Student: How does a small helical binder grip a site of exposed strands and loops, where charged side chains lie among aromatic and aliphatic ones?

Tutor: It has to cover the nonpolar patches while finding partners for the polar groups it takes out of water. Our target is a secreted bacterial protein. All structures and effects on binding here come from a model, with nothing measured in an assay.

Student: The target sequence is: MTFVTAIATLLLSQSLTNNEYATIQGELIYPSDYTPAQKVCAEDIFTKKEYCMETRQEQRSYQLQLPPKTYFVFALACSESYEKDIVCQDEYLEKRAYYTDHVICGFTAECGQITTGTPIPVKVEPGANILKIDPQNWYSK

The starting minibinder is: MKSLEELIEDLEDDIKFSAITVWRVDRIKKYVKKKHGINLDDLYKEFVKLKEKQFEKGISEEIEEEMKEVARKIIKIIKENQ

Backbone model:
Amino acid sequence: MTFVTAIATLLLSQSLTNNEYATIQGELIYPSDYTPAQKVCAEDIFTKKEYCMETRQEQRSYQLQLPPKTYFVFALACSESYEKDIVCQDEYLEKRAYYTDHVICGFTAECGQITTGTPIPVKVEPGANILKIDPQNWYSK
Amino acid sequence: MKSLEELIEDLEDDIKFSAITVWRVDRIKKYVKKKHGINLDDLYKEFVKLKEKQFEKGISEEIEEEMKEVARKIIKIIKENQ
């Protein structure tokens, strides 16, 4: 009992301490032959704090490390004709694409009729690694 | 509108989670220049060069730590001038 209790206590204590982070990952599919530079953010749905990363042109995936909370995930794309620097300036980040029910269903006519394009809350637990959170809804209103 | 204290807390969080962006550094740079006359242009340029290096060479612990150190210097300068 003491040995098992001590191990469980140490592992639980280390797990809670070592698992202050969670990870969200996904793909950056853009409706164009060229994938623009983007800013990918997870926004805490309660505090509105954003955890963001910047992607280069032709980068097709992202990975965010963040505290274990609940987020809306979105991407901002650099203007399509912009061929410039590695990091896109804010004034050229115009359209926002969320991870939505439409993304999960797919971009078919049937899915367009049954989905609302509503951003999906992504709850992440300590130490979680959530995949396929694809902020690809570029044409929602 | 965010206060300087809130902007610093956001940057400290970004350091903790390896999520520092050029956008965040630029916003802090502009704020402290306007409100406090603090010039962070050289540190901003250093951060941008590190981000460009990361895009060219890929993510590494060395480059991430260099970017965090720039952010820590920014925080130190701001706190020393309050």

Would changing arginine 24 to threonine, in the binder's second helix, make it bind better or worse?

Tutor: Far better, by prediction, so this becomes the baseline, the best design so far. Arg24 sits near the target's Lys49, and removing that repulsion probably helps, since Thr24 makes no lasting contact. The binder also shifts: its Trp23 packs against target Tyr92 instead of Asp90, its Tyr44 and Val48 reach target Gln89, and its Lys51 loses a salt bridge to target Glu54.

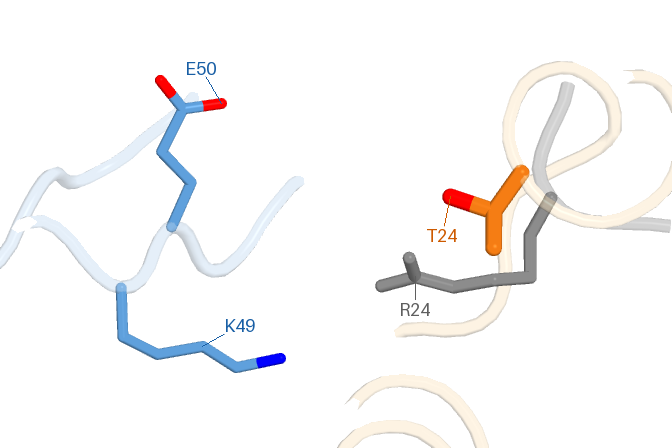
Arginine 24 to threonine, with the old side chain gray, the new one orange, and target Lys49 and Glu50 blue. Only one of the repeated predictions is pictured each time, with dashes for its possible hydrogen bonds; the discussion ignores those that don't recur across predictions.

Student: Is a variant with phenylalanine 17 to tyrosine and glutamate 52 to lysine a stronger binder?

Tutor: No, it is predicted to be weaker. In the first helix, Tyr17 keeps the ring's contacts with target Tyr21, Tyr51, Leu66 and Pro67, adding Gln65 and a hydrogen bond to the Glu20 backbone. In the third, Lys52 trades packing on target Ile86 for Val87 and a salt bridge to Asp85. These contacts don't explain the loss, and either mutation could be responsible.

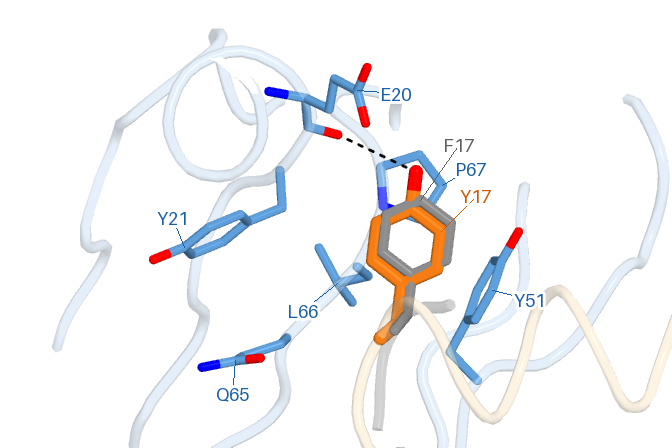
Phenylalanine 17 to tyrosine, with target Glu20, Tyr21, Tyr51, Gln65, Leu66 and Pro67.

Student: Do valine 25 to leucine and aspartate 26 to asparagine compromise recognition?

Tutor: No, predicted recognition improves, and both enter the baseline. Neither second-helix position has a stable target contact beforehand, and afterward Asn26 only brushes target Gln89. Shedding a negative charge near an acidic target might help, as might leucine's preference for helices, but the contacts leave the cause open.

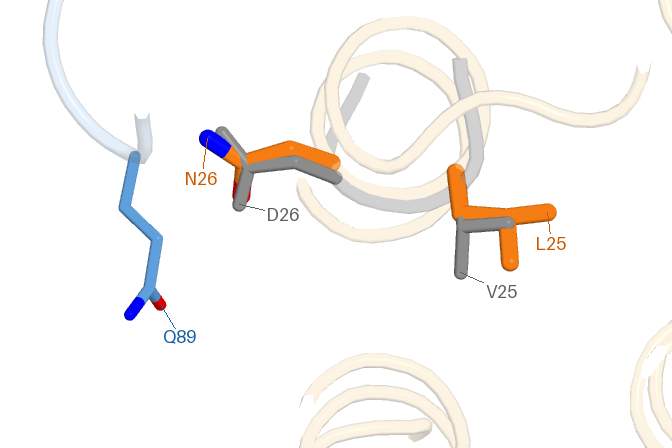
Valine 25 to leucine and aspartate 26 to asparagine, with target Gln89.

Student: How do lysine 16 to glutamate and tryptophan 23 to serine compare with that baseline?

Tutor: Modelled binding is worse. Ser23 keeps the backbone hydrogen bond to target Glu54, but replaces the ring's packing on Lys39 and Tyr92 with a hydrogen bond to Lys39. Lys16 has no persistent partner in this baseline, and Glu16 merely grazes target Gln65.

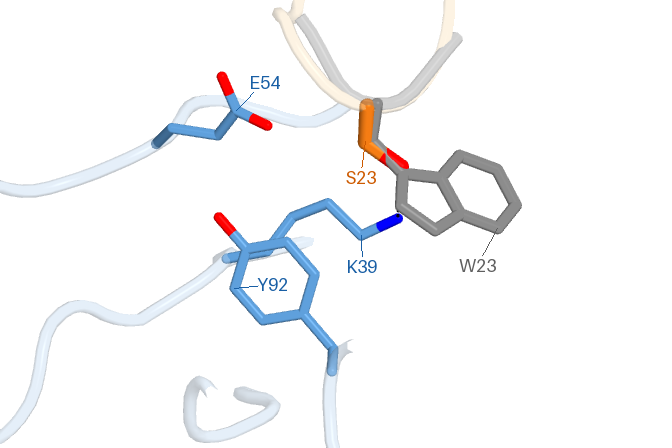
Tryptophan 23 to serine, with target Lys39, Glu54 and Tyr92.

Student: Does tryptophan 23 to serine alone give a stronger binder?

Tutor: No, it is expected to bind about as well, and the baseline keeps tryptophan. Ser23 holds the same backbone bond and hydrogen-bonds to target Lys39 and Asp90, perhaps compensating for the ring. That casts suspicion on Glu16 in the previous pair. It may repel target Glu20, which forms a salt bridge with Lys16 in the starting design.

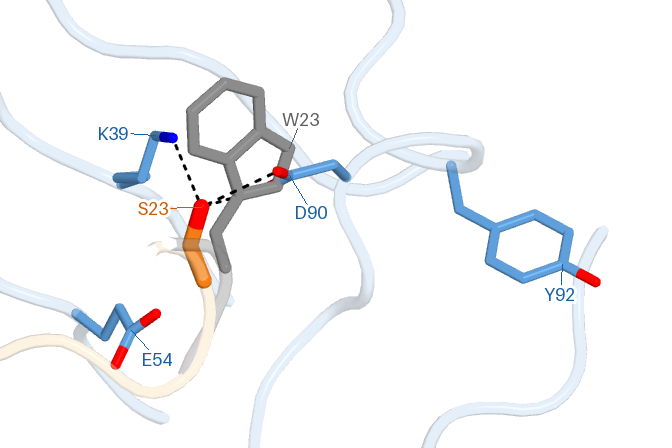
Tryptophan 23 to serine, with target Lys39, Glu54, Asp90 and Tyr92.

Student: Does threonine 21 to serine, in the loop between the first two helices, harm recognition?

Tutor: Yes, severely in the prediction. Thr21 rests against target Cys52 and Glu54, while serine keeps only Cys52. The binder's Phe17 also loses target Tyr51, and packing on target Lys49 passes from binder Asp13 to Asp10. Threonine's methyl group seems to help seat the loop against the strand.

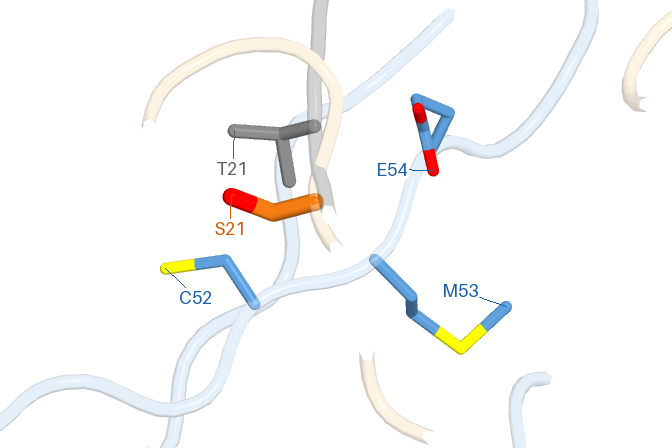
Threonine 21 to serine, with target Cys52, Met53 and Glu54.

Student: Would aspartate 10 to tyrosine with tryptophan 23 to lysine bind better or worse?

Tutor: Much worse, as computed. In the first helix, Tyr10 leans on target Lys49 but gives up aspartate's salt bridge and backbone hydrogen bond to it. Lys23 pairs with target Asp90, yet approaches the positive Lys39 and loses the backbone bond to Glu54. Serine keeps that bond, so its loss may matter, though the two mutations can't be separated.

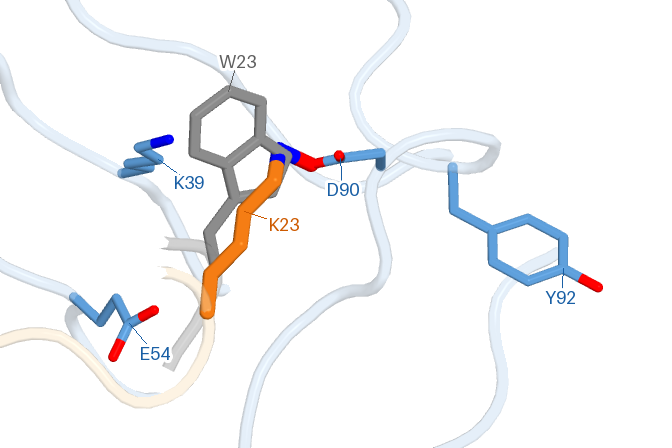
Tryptophan 23 to lysine, with target Lys39, Glu54, Asp90 and Tyr92.

Student: Do aspartate 14 to lysine and serine 18 to leucine strengthen binding?

Tutor: No, predicted binding is far weaker. Lys14 abandons the first helix's salt bridge from this position to target Lys49 and only skims Glu50. Loop residue 18 swaps a faint contact with target Gln65 for one with Cys52. Reversing the charge beside Lys49 is a plausible cause, but leucine may contribute.

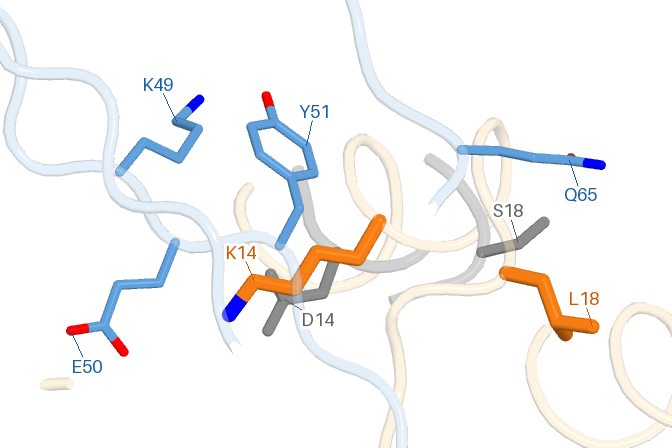
Aspartate 14 to lysine and serine 18 to leucine, with target Lys49, Glu50, Tyr51 and Gln65.

Student: In the third helix, do valine 48 to isoleucine and phenylalanine 55 to isoleucine impair recognition?

Tutor: Yes, in the model they do. Ile48 meets target Gln89 as valine does. Phe55, though, spreads across target Glu54, Thr55, Arg56, Ile86 and Val87, with a backbone hydrogen bond to Arg56, whereas Ile55 only packs against Arg56 and Val87. Losing the broad ring is the likelier cost.

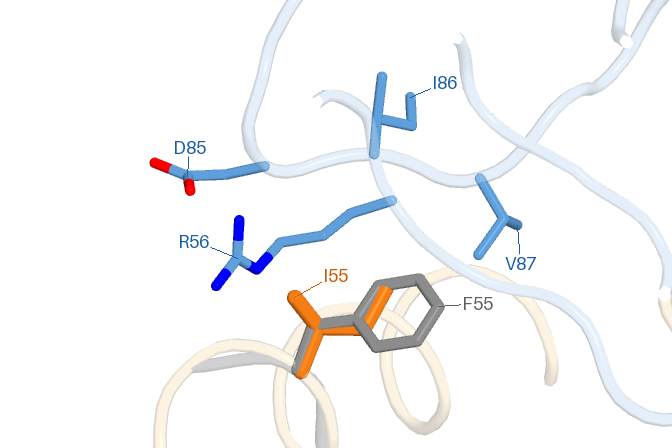
Phenylalanine 55 to isoleucine, with the old binder overlaid on the new pose and target Arg56, Asp85, Ile86 and Val87.

Student: Is binding better or worse with threonine 21 to arginine and valine 48 to alanine?

Tutor: It is predicted to be far worse, and the model finds no reliable placement for the binder. Arginine may not fit where threonine meets target Cys52 and Glu54, and alanine offers less surface to target Gln89, but neither idea can be checked against new contacts.

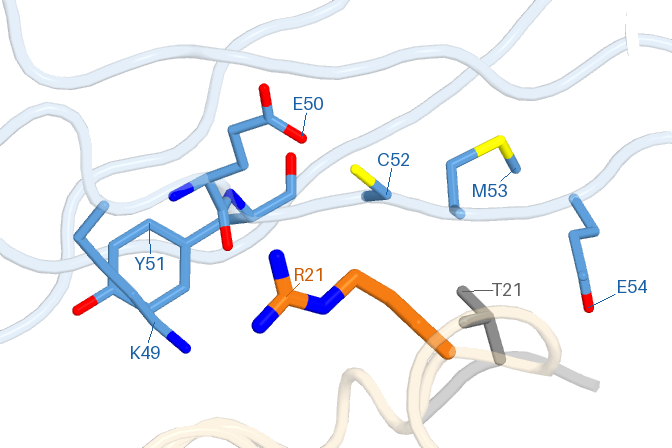
Threonine 21 to arginine, with the variant overlaid on the earlier design's pose and the target strand from Lys49 to Glu54.

Student: Do lysine 16 to leucine and alanine 19 to phenylalanine make a stronger binder?

Tutor: No, a much weaker one by prediction, again with no trustworthy arrangement. Ala19, in the loop, lightly touches target Tyr51 and Cys52, so a ring could crowd that strand. Leucine also removes a positive charge near target Glu20, and the blame can't be divided.

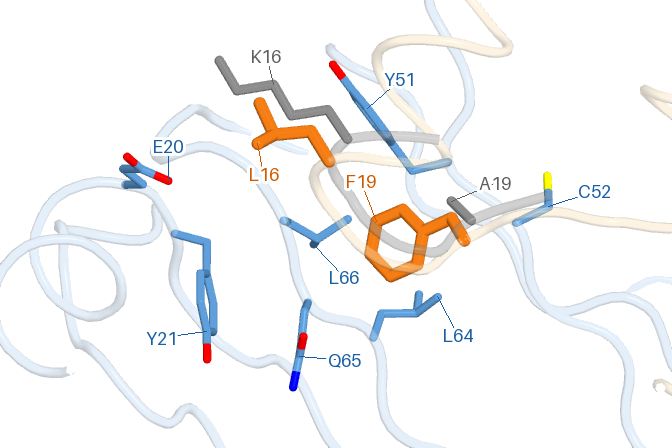
Lysine 16 to leucine and alanine 19 to phenylalanine, with target residues including Glu20, Tyr21, Tyr51 and Cys52.

Student: Does phenylalanine 17 to proline compromise recognition?

Tutor: Yes, predicted recognition falls sharply, and the binder's position becomes uncertain. Proline removes the ring nestled among target Tyr21, Tyr51, Leu66 and Pro67. It also lacks a backbone amide hydrogen and may distort the helix, so both packing and shape could suffer.

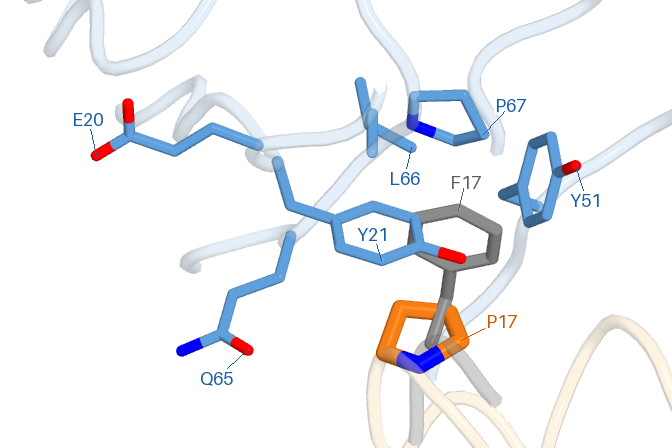
Phenylalanine 17 to proline, with target Glu20, Tyr21, Tyr51, Gln65, Leu66 and Pro67.

Student: Where do aspartate 14 to glutamate and threonine 21 to phenylalanine stand against the baseline?

Tutor: Far below it in predicted binding, with no dependable bound structure. Glutamate preserves the charge that pairs with target Lys49, though with a longer reach. Phenylalanine is the more drastic change and may be too bulky beside target Cys52 and Glu54, but neither is tested alone.

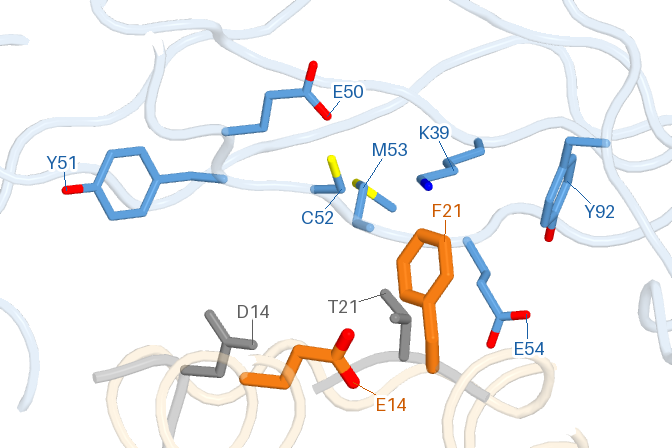
Aspartate 14 to glutamate and threonine 21 to phenylalanine, with target residues including Tyr51, Cys52, Met53 and Glu54.

Student: Does valine 22 to isoleucine, at the start of the second helix, tighten binding?

Tutor: No, computed binding weakens. Ile22 retains valine's backbone hydrogen bond to target Glu54 and its packing on Val87, and also presses against Glu54. With no contact lost, the reason is unclear; the extra carbon may crowd a snug spot.

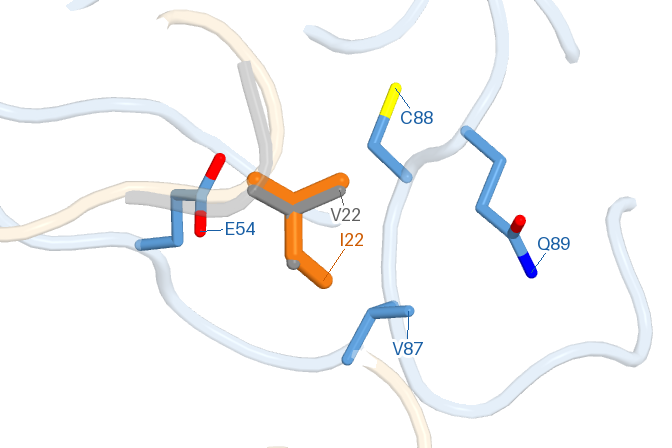
Valine 22 to isoleucine, with target Glu54, Val87, Cys88 and Gln89.

Student: Does recognition suffer with phenylalanine 55 to glutamine?

Tutor: Yes, the predicted loss is large. Gln55 hydrogen-bonds to the backbone of target Glu54 and keeps its contacts with Arg56 and Ile86, but no longer packs against Glu54, Thr55 or Val87. Together with the isoleucine variant, this suggests the patch needs a wide nonpolar face that a new hydrogen bond can't replace.

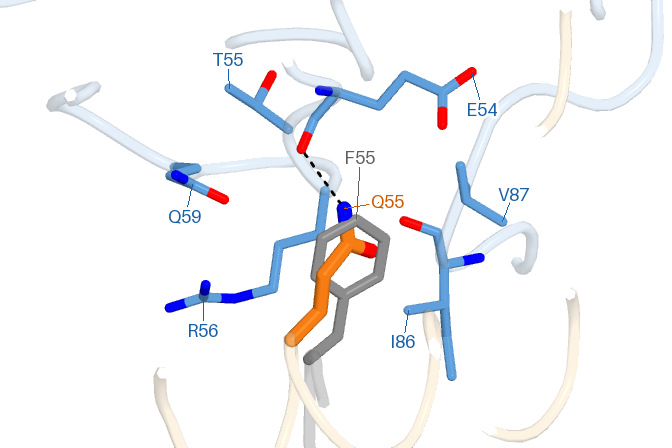
Phenylalanine 55 to glutamine, with target residues including Glu54, Thr55, Arg56, Ile86 and Val87.

Student: Would alanine 19 to lysine bind better or worse?

Tutor: Far worse, according to the model. Lys19 leaves alanine's place by target Tyr51 and Cys52 to pack on Leu64 and hydrogen-bond to the Gln63 backbone. Meanwhile, binder Asp13 loses its packing on target Tyr51, Asp14 its salt bridge to Lys49, and Phe55 its backbone bond to Arg56. A long side chain here seems to unsettle the wider interface.

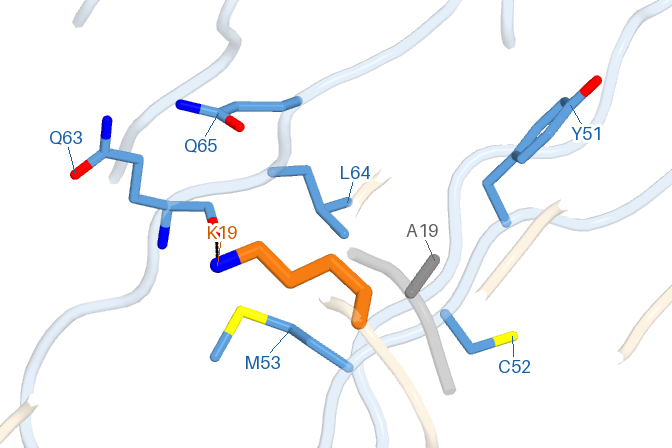
Alanine 19 to lysine, with target Tyr51, Cys52, Met53, Gln63, Leu64 and Gln65.

Student: Is the aspartate 10 to glutamate variant a stronger binder?

Tutor: No, its predicted binding is about the same, so the baseline stays. Glu10 only grazes target Lys49, without aspartate's salt bridge or backbone hydrogen bond, and binder Asp13 stops packing there too. Those contacts appear dispensable, perhaps because binder Asp14 still pairs with that lysine.

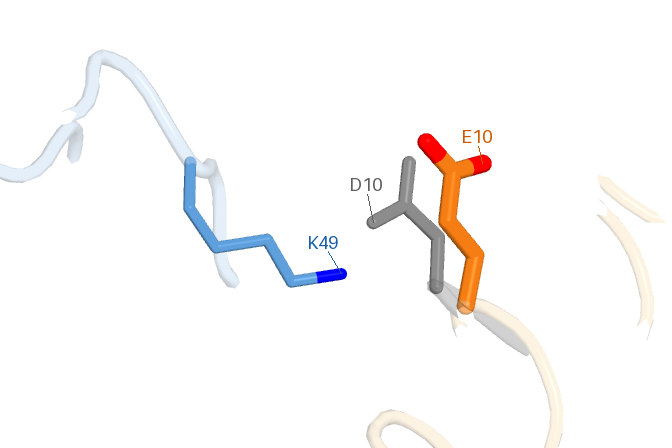
Aspartate 10 to glutamate, with target Lys49.

Student: Do threonine 21 to tyrosine and valine 48 to serine hurt recognition?

Tutor: Yes, badly in the prediction, which yields no credible docking. Serine may weaken the packing on target Gln89. Still, every variant with a large residue in place of Thr21 loses its defined placement, hinting at little room by target Cys52 and Glu54, although each carries a second mutation.

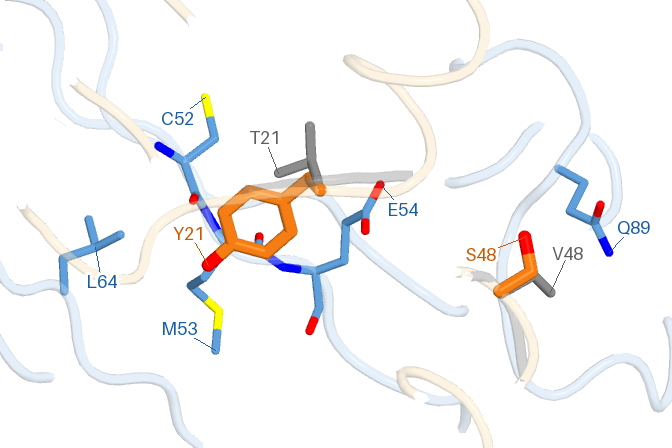
Threonine 21 to tyrosine and valine 48 to serine, with the variant overlaid on the earlier design's pose and target Cys52, Met53, Glu54, Leu64 and Gln89.

Student: Would aspartate 10 to asparagine with glutamate 56 to lysine bind better or worse than the baseline?

Tutor: Better, by prediction, and both are carried forward. Asn10 gives up aspartate's bonds and just brushes target Lys49. In the third helix, Glu56 grazes target Arg56, while Lys56 settles against target Asp85. Binder Ala19 gains packing on target Tyr51, though Phe55 loses its backbone bond to Arg56. A positive charge by an acidic loop could help, but neither mutation can claim the gain alone.

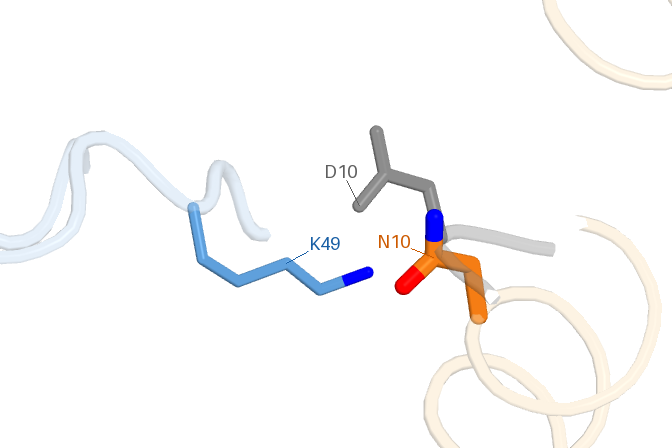
Aspartate 10 to asparagine, with target Lys49.

Student: Which design comes out best overall?

Tutor: That one, with a confidently modelled interface and far better predicted binding than the start. It carries Asn10, Thr24, Leu25, Asn26 and Lys56: MKSLEELIENLEDDIKFSAITVWTLNRIKKYVKKKHGINLDDLYKEFVKLKEKQFKKGISEEIEEEMKEVARKIIKIIKENQ

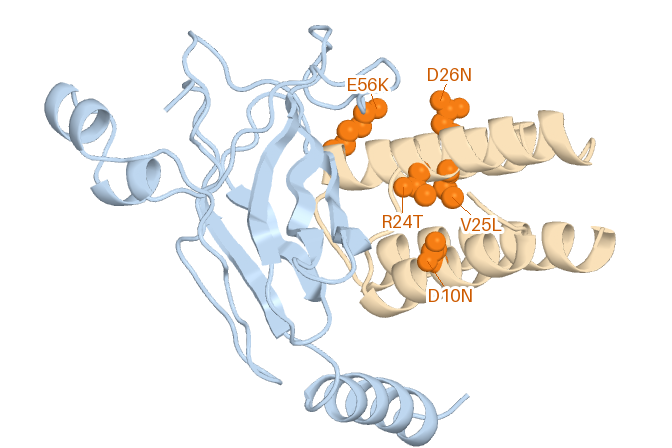
The final complex, with the target pale blue, the binder pale orange and side chains that differ from the start as orange spheres.

Student: So what does this target want from a binder?

Tutor: The predictions favor two phenylalanines: Phe17 among the target's Tyr21, Tyr51, Leu66 and Pro67, and Phe55 across its Glu54 to Arg56 stretch, Ile86 and Val87. Between them, they favor a compact Ala19, Thr21 and Val22 along the target strand, with the backbone of binder residues 22 and 23 bonding to target Glu54. Position 23 accepts tryptophan or serine, and position 10 can do without its salt bridge.

For charge, they favor keeping Asp14 opposite target Lys49, a neutral residue at 24 and, less certainly, lysines at 16 and 56 near target Glu20 and Asp85. They argue against positive charge near target Lys49, bulk at binder positions 19, 21 and 22, trimming Thr21, and trading either phenylalanine for a smaller side chain.